The target is a DUF6508 domain-containing protein from Methanomicrobiaceae.

Target sequence: MTQMNSSSPLPLKQRLHVIAAFLPLFEHPGFTFGDWDEPEYVEPGVTTMPDFQFSGVAYAFIKTAYDHGWVCTDFNWPDWAHSPEAEGLRDDPEKMANATQEQLSRLLTVVIRQERFCEGALESAFESGLLTAICRRAVQLESVTDDGDV

Starting binder sequence: RKFIFRESINAENVIAAIKELLEELLKFKISEEDKQDLKALYFLLKNFKNSQNPGKFERYFKRLFVFANDNGDIFDPEELEALKDRVLKKIEQ

The two are predicted to dock like this:
């Protein structure tokens, strides 16, 4: 039942580091998380429906989250996403400033798994500042985490 | 593979199509992980507010429809085709 620990080969500090490393990439002035394809004309009043195309950095972020145990399968993520705890982490800077690695992992799990059927969830989380806030908190947590901690 | 977007599409018809497709998919033996991910869409439909962009529901329908096609081996082929026809007609009304 503790699947995040069994699927994460790195110590906690290193798992935090790999997410924290995205902060300067997300804050780069030219960075975009991705782009929508352009709709194509078919006939009057009809176009093709655009798909969202992730940037290379966005793909790397998603892959990193999966590879290092940040995407969890051991909780009811849709119910948690609508809980007061999750709402507070998204909306209250004080709660984000005190977030644990587990809480950050749950927030990432929500947005990454939501993208599967709800195209645009990750783009929206980036545009709202949520993904950048998660990375910034990971930097803070990494700085106070000992190399041997799990 | 590309879906078309009609300017006259009624958002309520798209939402009805998603609800029917989702309810039918949840009746089959799919993984608990898939059920959870599908339930997230249920939450959006139950808590729909008029301020949401209606075009996003068409994208959600697309993702759900592709899921049904890709997992056709877990559905009765005749039931799946009938379901697909019904939900597409709802959207095209």
């Amino acid at each position: 039942m503790t699947q995040m620990n069994s699927s994460s080969p790195l110590p906690l500090k290193q798992r935090l580091h790999v997410i924290a490393a995205f902060l300067p990439l997300f804050e780069h002035p030219g960075f975009t998380f991705g782009d929508w394809d352009e709709p194509e004309y078919v006939e009057p009043g009809v176009t093709t429906m655009p798909d969202f195309q992730f940037s290379g950095v966005a793909y790397a972020f998603i892959k990193t989250a999966y590879d290092h145990g940040w995407v969890c399968t051991d909780f009811n993520w849709p119910d948690w996403a609508h809980s007061p705890e999750a709402e507070g982490l998204r909306d209250d800077p004080e709660k984000m400033a005190n977030a644990t690695q587990e809480q950050l992992s749950r927030l990432l799990t929500v947005v990454i798994r939501q993208e599967r059927f709800c195209e645009g969830a990750l783009e929206s989380a980036f545009e709202s500042g949520l993904l950048t806030a998660i990375c910034r908190r990971a930097v803070q947590l990494e700085s106070v985490t000992d190399d041997g901690d799990v | 593979r590309k879906f078309i977007f009609r300017e006259s599409i009624n958002a309520e018809n798209v939402i009805a199509a998603i609800k029917e497709l989702l309810e039918e998919l949840l009746k089959f033996k799919i993984s608990e992980e898939d059920k959870q991910d599908l339930k997230a869409l249920y939450f959006l439909l139950k808590n729909f507010k008029n301020s949401q962009n209606p075009g996003k529901f068409e994208r959600y329908f697309k993702r759900l429809f592709v899921f049904a096609n890709d997992n056709g081996d877990i559905f009765d082929p005749e039931e799946l085709e009938a379901l697909k026809d019904r939900v597409l007609k709802k959207i095209e009304q």

The structures and effects described here are computed by a model, and although plausible, none has been checked by measurement.

What does R63E, in the binder's third helix, do? Predicted affinity decreases sharply, and the model cannot place this candidate reliably. Arg63 hydrogen-bonds to the backbone of target Glu115 and Arg116, forms salt bridges with Glu115 and Glu119, and rests against Phe117. Glutamate probably fails because it brings negative charge to an acidic patch and cannot donate those hydrogen bonds.

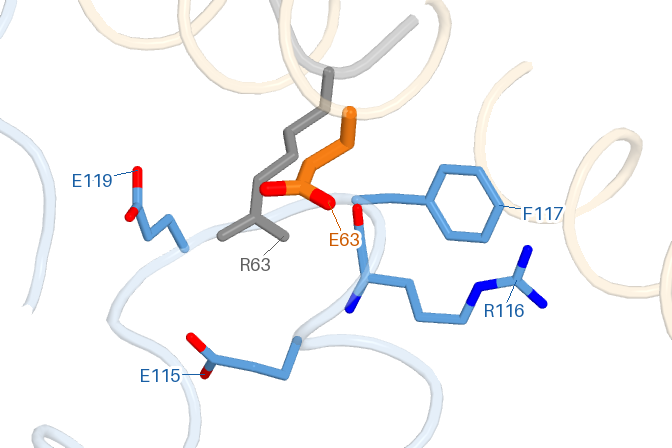
R63E beside target Glu115, Arg116, Phe117 and Glu119, with the old side chain gray, the new one orange and the target's residues blue. These views use one predicted model apiece and draw its polar contacts as dashes; the description keeps to bonds found in a majority of the models.

How does Q36S fare in the second helix? It is computed to be strongly unfavorable, leaving the binder's position uncertain. Gln36 lies against target Trp77 and Pro78 and hydrogen-bonds to Arg113. Serine is polar too, but likely too short to do both jobs.

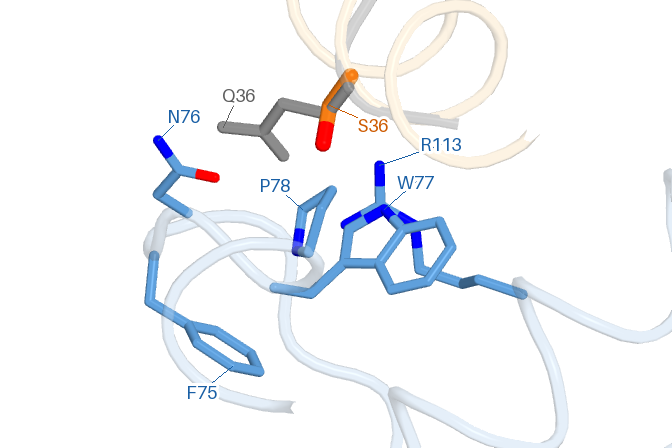
Q36S near target Trp77, Pro78 and Arg113.

What happens when K2M/F67L changes the N-terminal loop and third helix together? Predicted binding is greatly reduced, with no dependable arrangement of the complex. Binder Lys2 pairs with target Glu40 and touches Thr48, while binder Phe67 sits against target Phe117. The candidate gives up both a charge and an aromatic ring, and either loss could be responsible.

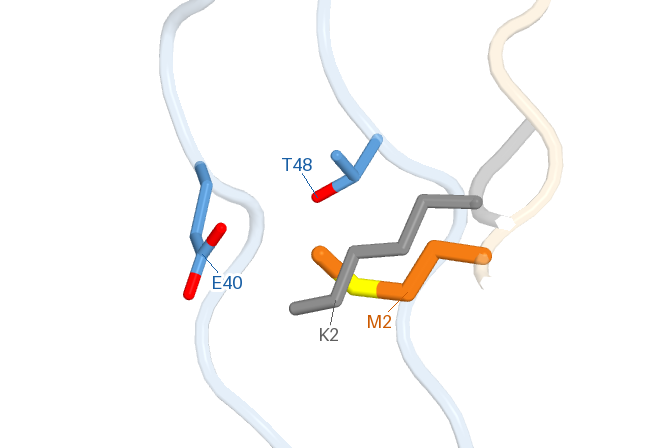
K2M with target Glu40 and Thr48.

What follows from R6L in the binder's strand? Predicted affinity falls steeply, and the docking becomes unreliable. Arg6 forms a salt bridge with target Glu43 and leans on Val46. Leucine could offer a nonpolar surface to the valine but no charge to the glutamate, which suggests that the salt bridge matters.

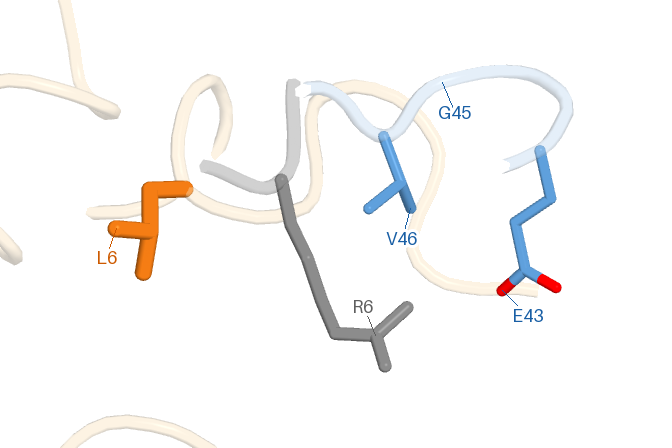
R6L laid onto the earlier design's pose, near target Glu43, Gly45 and Val46.

What is the effect of A40G in the second helix? The swap is computed to be favorable, and this candidate becomes the baseline. Ala40 packs against target Trp77 and Pro78, whereas glycine only grazes them and Gln114. Elsewhere, binder Glu33 gains a backbone hydrogen bond to target Arg113 and binder Leu41 meets target Phe117, though binder Lys2 leaves target Thr48. Glycine usually costs helix stability, but removing the methyl group may let this helix settle more snugly.

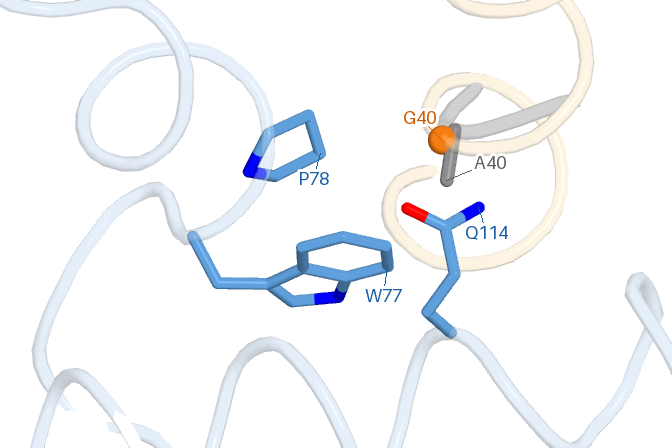
A40G beside target Trp77, Pro78 and Gln114.

With Gly40 in place, how does D37A in the same helix compare? Predicted binding is much reduced, and no trustworthy complex emerges. Asp37 hydrogen-bonds to target Trp77, forms salt bridges with Arg113 and Arg116, and touches Phe117. Alanine lacks the carboxylate that appears to hold this basic patch.

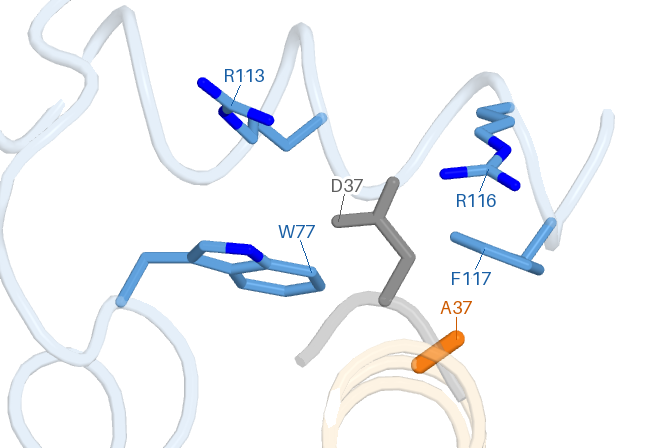
D37A among target Trp77, Arg113, Arg116 and Phe117.

What comes of I4L/V87I, in the strand and fourth helix? Predicted affinity decreases, so the baseline stays. Leu4 keeps isoleucine's contact with target Val46 and adds Thr48, while position 87 has no lasting target contact with either side chain. Binder Lys2 picks up target Thr48 and a salt bridge, but binder Leu44 loses target Cys118. These mixed changes do not clearly explain the decline.

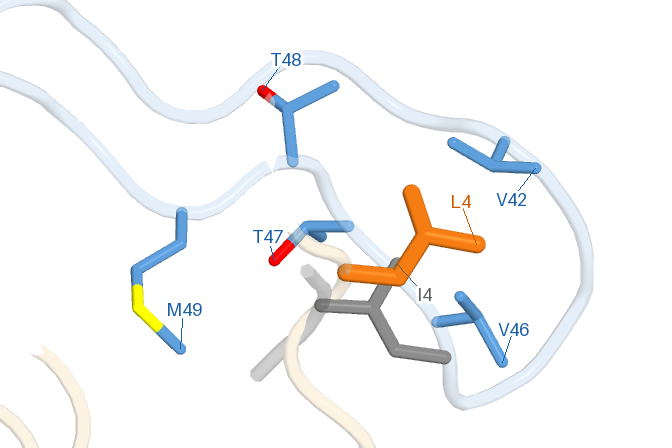
I4L near target Val42, Val46 and Thr48.

And I4L alone? Predicted binding is essentially unchanged, and the swap is not kept. Leucine again reaches target Thr48 as well as Val46, so either branched hydrophobic residue seems to suit this strand surface. The previous decline therefore probably involves V87I, by itself or in combination.

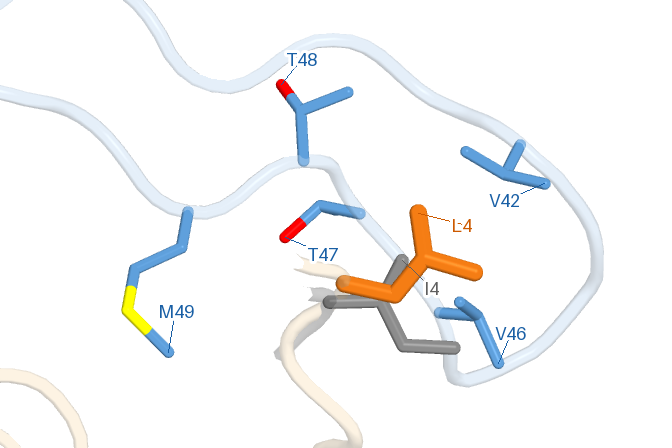
The single swap I4L beside target Val46, Thr47 and Thr48.

How does the model judge I4M/D37L, in the strand and second helix? The pair is computed to be highly unfavorable, and the binder's placement is in doubt. Binder Ile4 lies on target Val46, and binder Asp37 engages target Trp77, Arg113 and Arg116. Like alanine, leucine at 37 cannot pair with the arginines, a plausible cause, although Met4 may contribute.

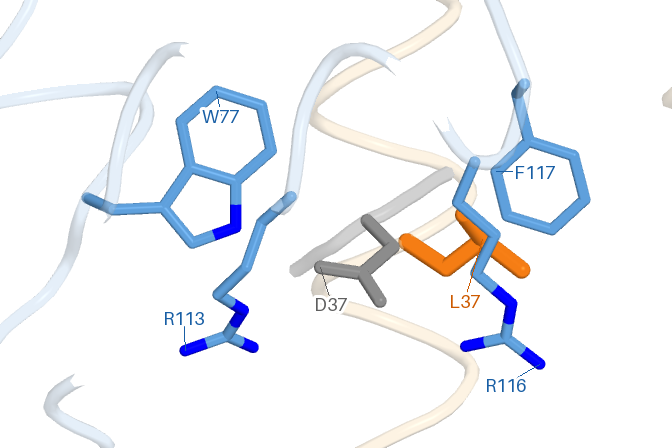
D37L laid onto the earlier design's pose, among target Trp77, Arg113, Arg116 and Phe117.

Where does R59Q in the third helix lead? Predicted binding is reduced, and the baseline stands. Glutamine retains arginine's packing against target Trp36 and Met49 and even adds a hydrogen bond to the Pro50 backbone. The contacts do not account for the drop, though losing positive charge near target Glu119 might.

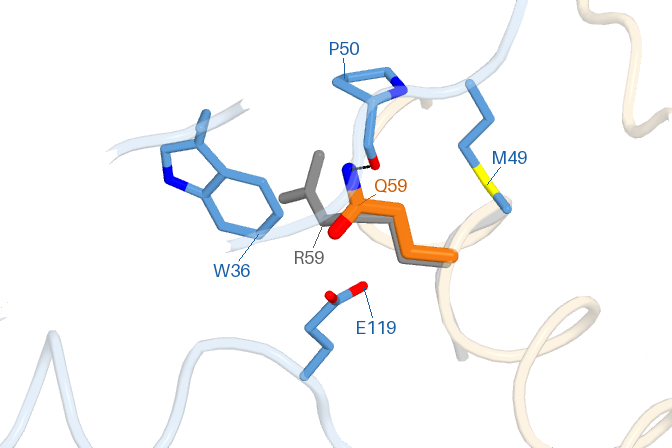
R59Q with target Trp36, Met49, Pro50 and Glu119.

What about E12P/Q52D, in the first helix and a loop? Predicted affinity stays about level, and neither swap is carried forward. Neither binder position touches the target consistently, before or after, which may be why even a proline is tolerated.

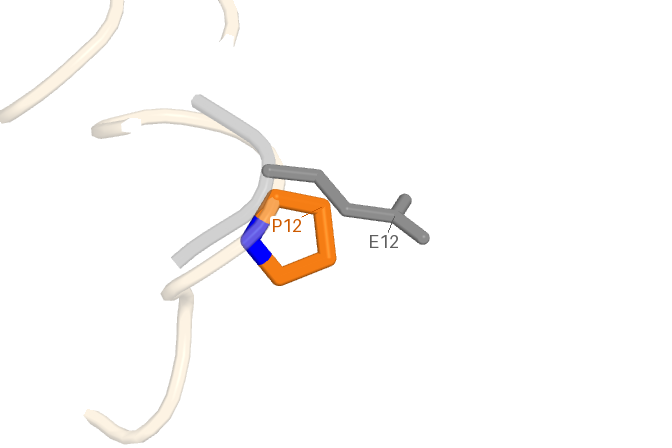
E12P, with no target residue close enough to draw.

What does I4L/E58M do in the strand and third helix? Predicted affinity increases, making this candidate the new baseline. Glu58 only brushes target Met49, whereas Met58 packs against it, and Leu4 again spans target Val46 and Thr48. Binder Lys2 regains target Thr48, while binder Asp37 loses its packing against target Arg113. Since I4L alone made little difference, the gain probably comes from giving Met49 a flexible nonpolar partner, though E58M is not tried separately.

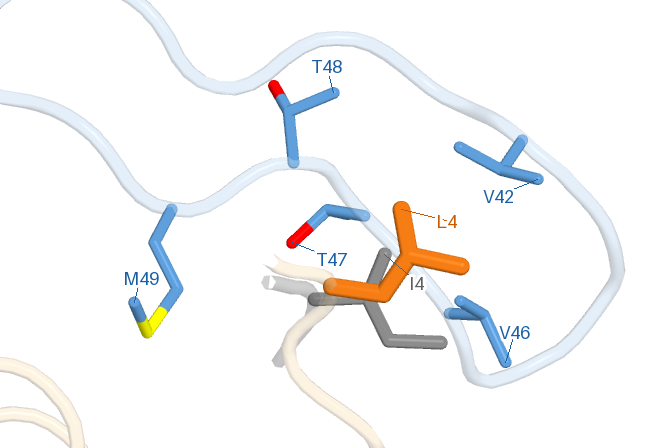
I4L, from the I4L/E58M candidate, beside target Val46, Thr48 and Met49.

On this baseline, how does F43K in the second helix perform? Predicted binding is about the same, so the swap is set aside. Lysine preserves phenylalanine's contacts with target Pro78 and His82 and adds a salt bridge to Asp79. Binder Asp37 packs against target Arg113 again, but binder Lys39 loses target Pro78. The gains and losses may cancel.

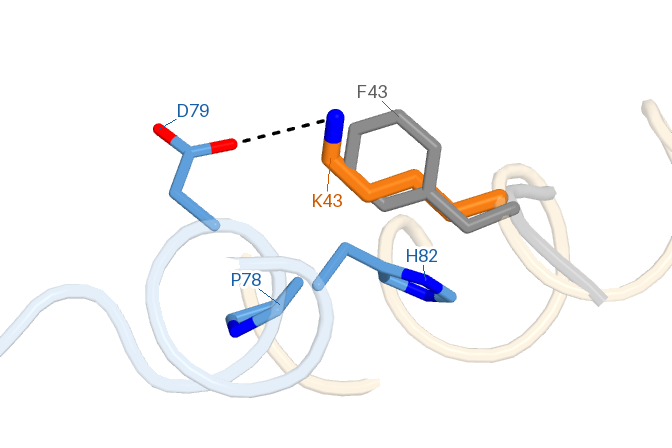
F43K beside target Pro78, Asp79 and His82.

What if a swap in the N-terminal loop joins it, as F3L/F43K? The pair is computed to be roughly neutral and is not adopted. Phe3 packs against target Met49 and shares a backbone hydrogen bond with it, whereas Leu3 hardly reaches it. Lys43 again pairs with target Asp79. Binder Leu4 gains target Val42 and binder Arg63 bridges to target Glu115, perhaps offsetting the losses, which include binder Gly40's backbone hydrogen bond to target Gln114.

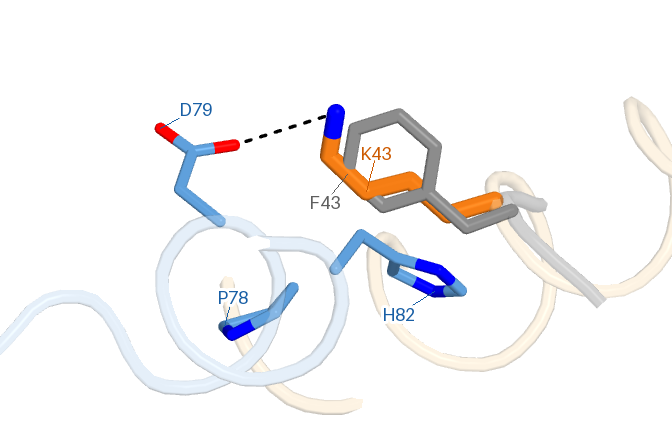
F43K, from the F3L/F43K candidate, with target Pro78, Asp79 and His82.

What results from A16E in the first helix? Predicted affinity hardly moves, and the baseline remains. Neither alanine nor glutamate makes sustained contact with the target, so the added charge presumably has little to act on.

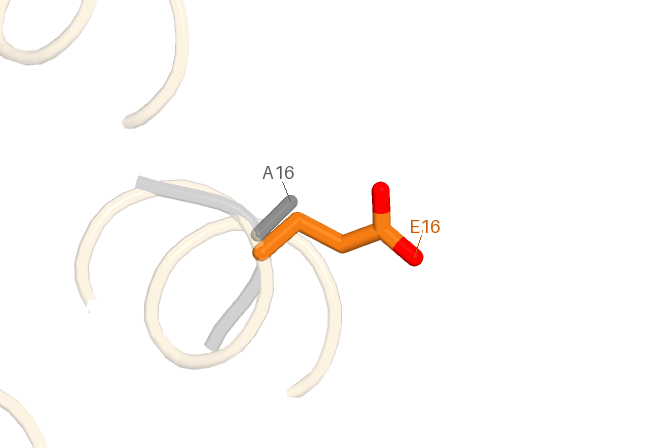
A16E, with no target residue near enough to show.

How does N13A/G72A, in the first and third helices, turn out? Predicted binding is effectively unchanged, and both swaps are dropped. Neither position engages the target steadily in either form. Binder Asp37 recovers its packing against target Arg113, without evident benefit.

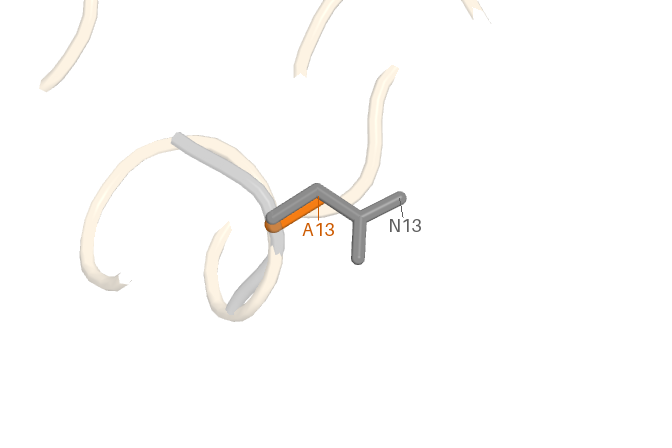
N13A, with no target residue within drawing range.

What does K2R/F43T bring to the N-terminal loop and second helix? Predicted affinity holds roughly steady, so the baseline is retained. Arg2 gives up lysine's salt bridge to target Glu40 and its contact with Thr48, merely skimming Val42. Thr43 keeps target His82 but loses Pro78. These contacts seem dispensable, hinting that the earlier K2M/F67L result owes more to losing Phe67, although arginine, unlike methionine, preserves the positive charge.

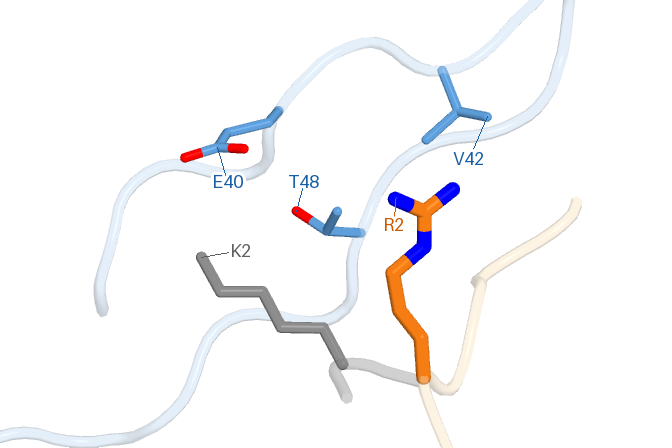
K2R near target Glu40, Val42 and Thr48.

The best design overall carries I4L/A40G/E58M. Its predicted binding is greatly improved over the start, and its interface is modelled with confidence.

Final binder sequence: RKFLFRESINAENVIAAIKELLEELLKFKISEEDKQDLKGLYFLLKNFKNSQNPGKFMRYFKRLFVFANDNGDIFDPEELEALKDRVLKKIEQ

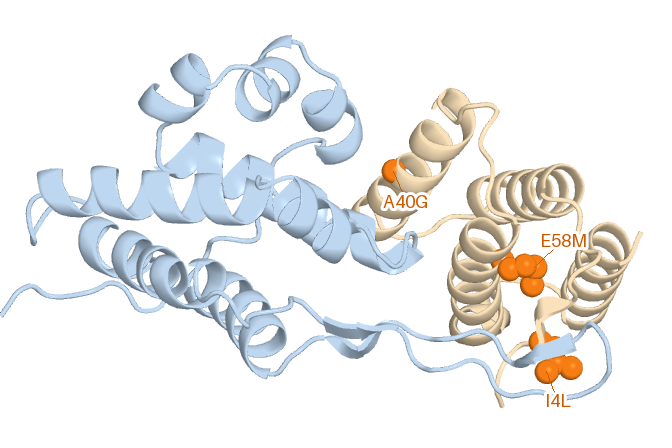
The whole final complex, with the target pale blue, the binder pale orange and the side chains that differ from the start as orange spheres.

For this target, the predictions favor complementary charges around a nonpolar center. Binder Asp37 meets target Arg113 and Arg116, binder Arg63 meets target Glu119 and the nearby backbone, and binder Arg6 meets target Glu43. Gln36 supplies a long polar side chain between target Pro78 and Arg113, and arginine is preferred to glutamine at binder position 59. Binder Leu38, Leu41, Leu64 and Phe67 surround target Phe117, while binder Leu44 and Tyr60 cover target Cys118, though none of these is tested individually.

The model also favors glycine over alanine at binder position 40 and, most likely, methionine at 58 against target Met49. Backbone hydrogen bonds from binder Phe3, Phe5 and Glu7 align the strand with the target's, with either leucine or isoleucine at position 4. Binder position 43 tolerates varied side chains, and swaps away from the interface bring no predicted gain. The changes to avoid, on these predictions, are removing the charge at 6 or 37, reversing it at 63, shortening Gln36 to serine, combining K2M with F67L, and probably V87I.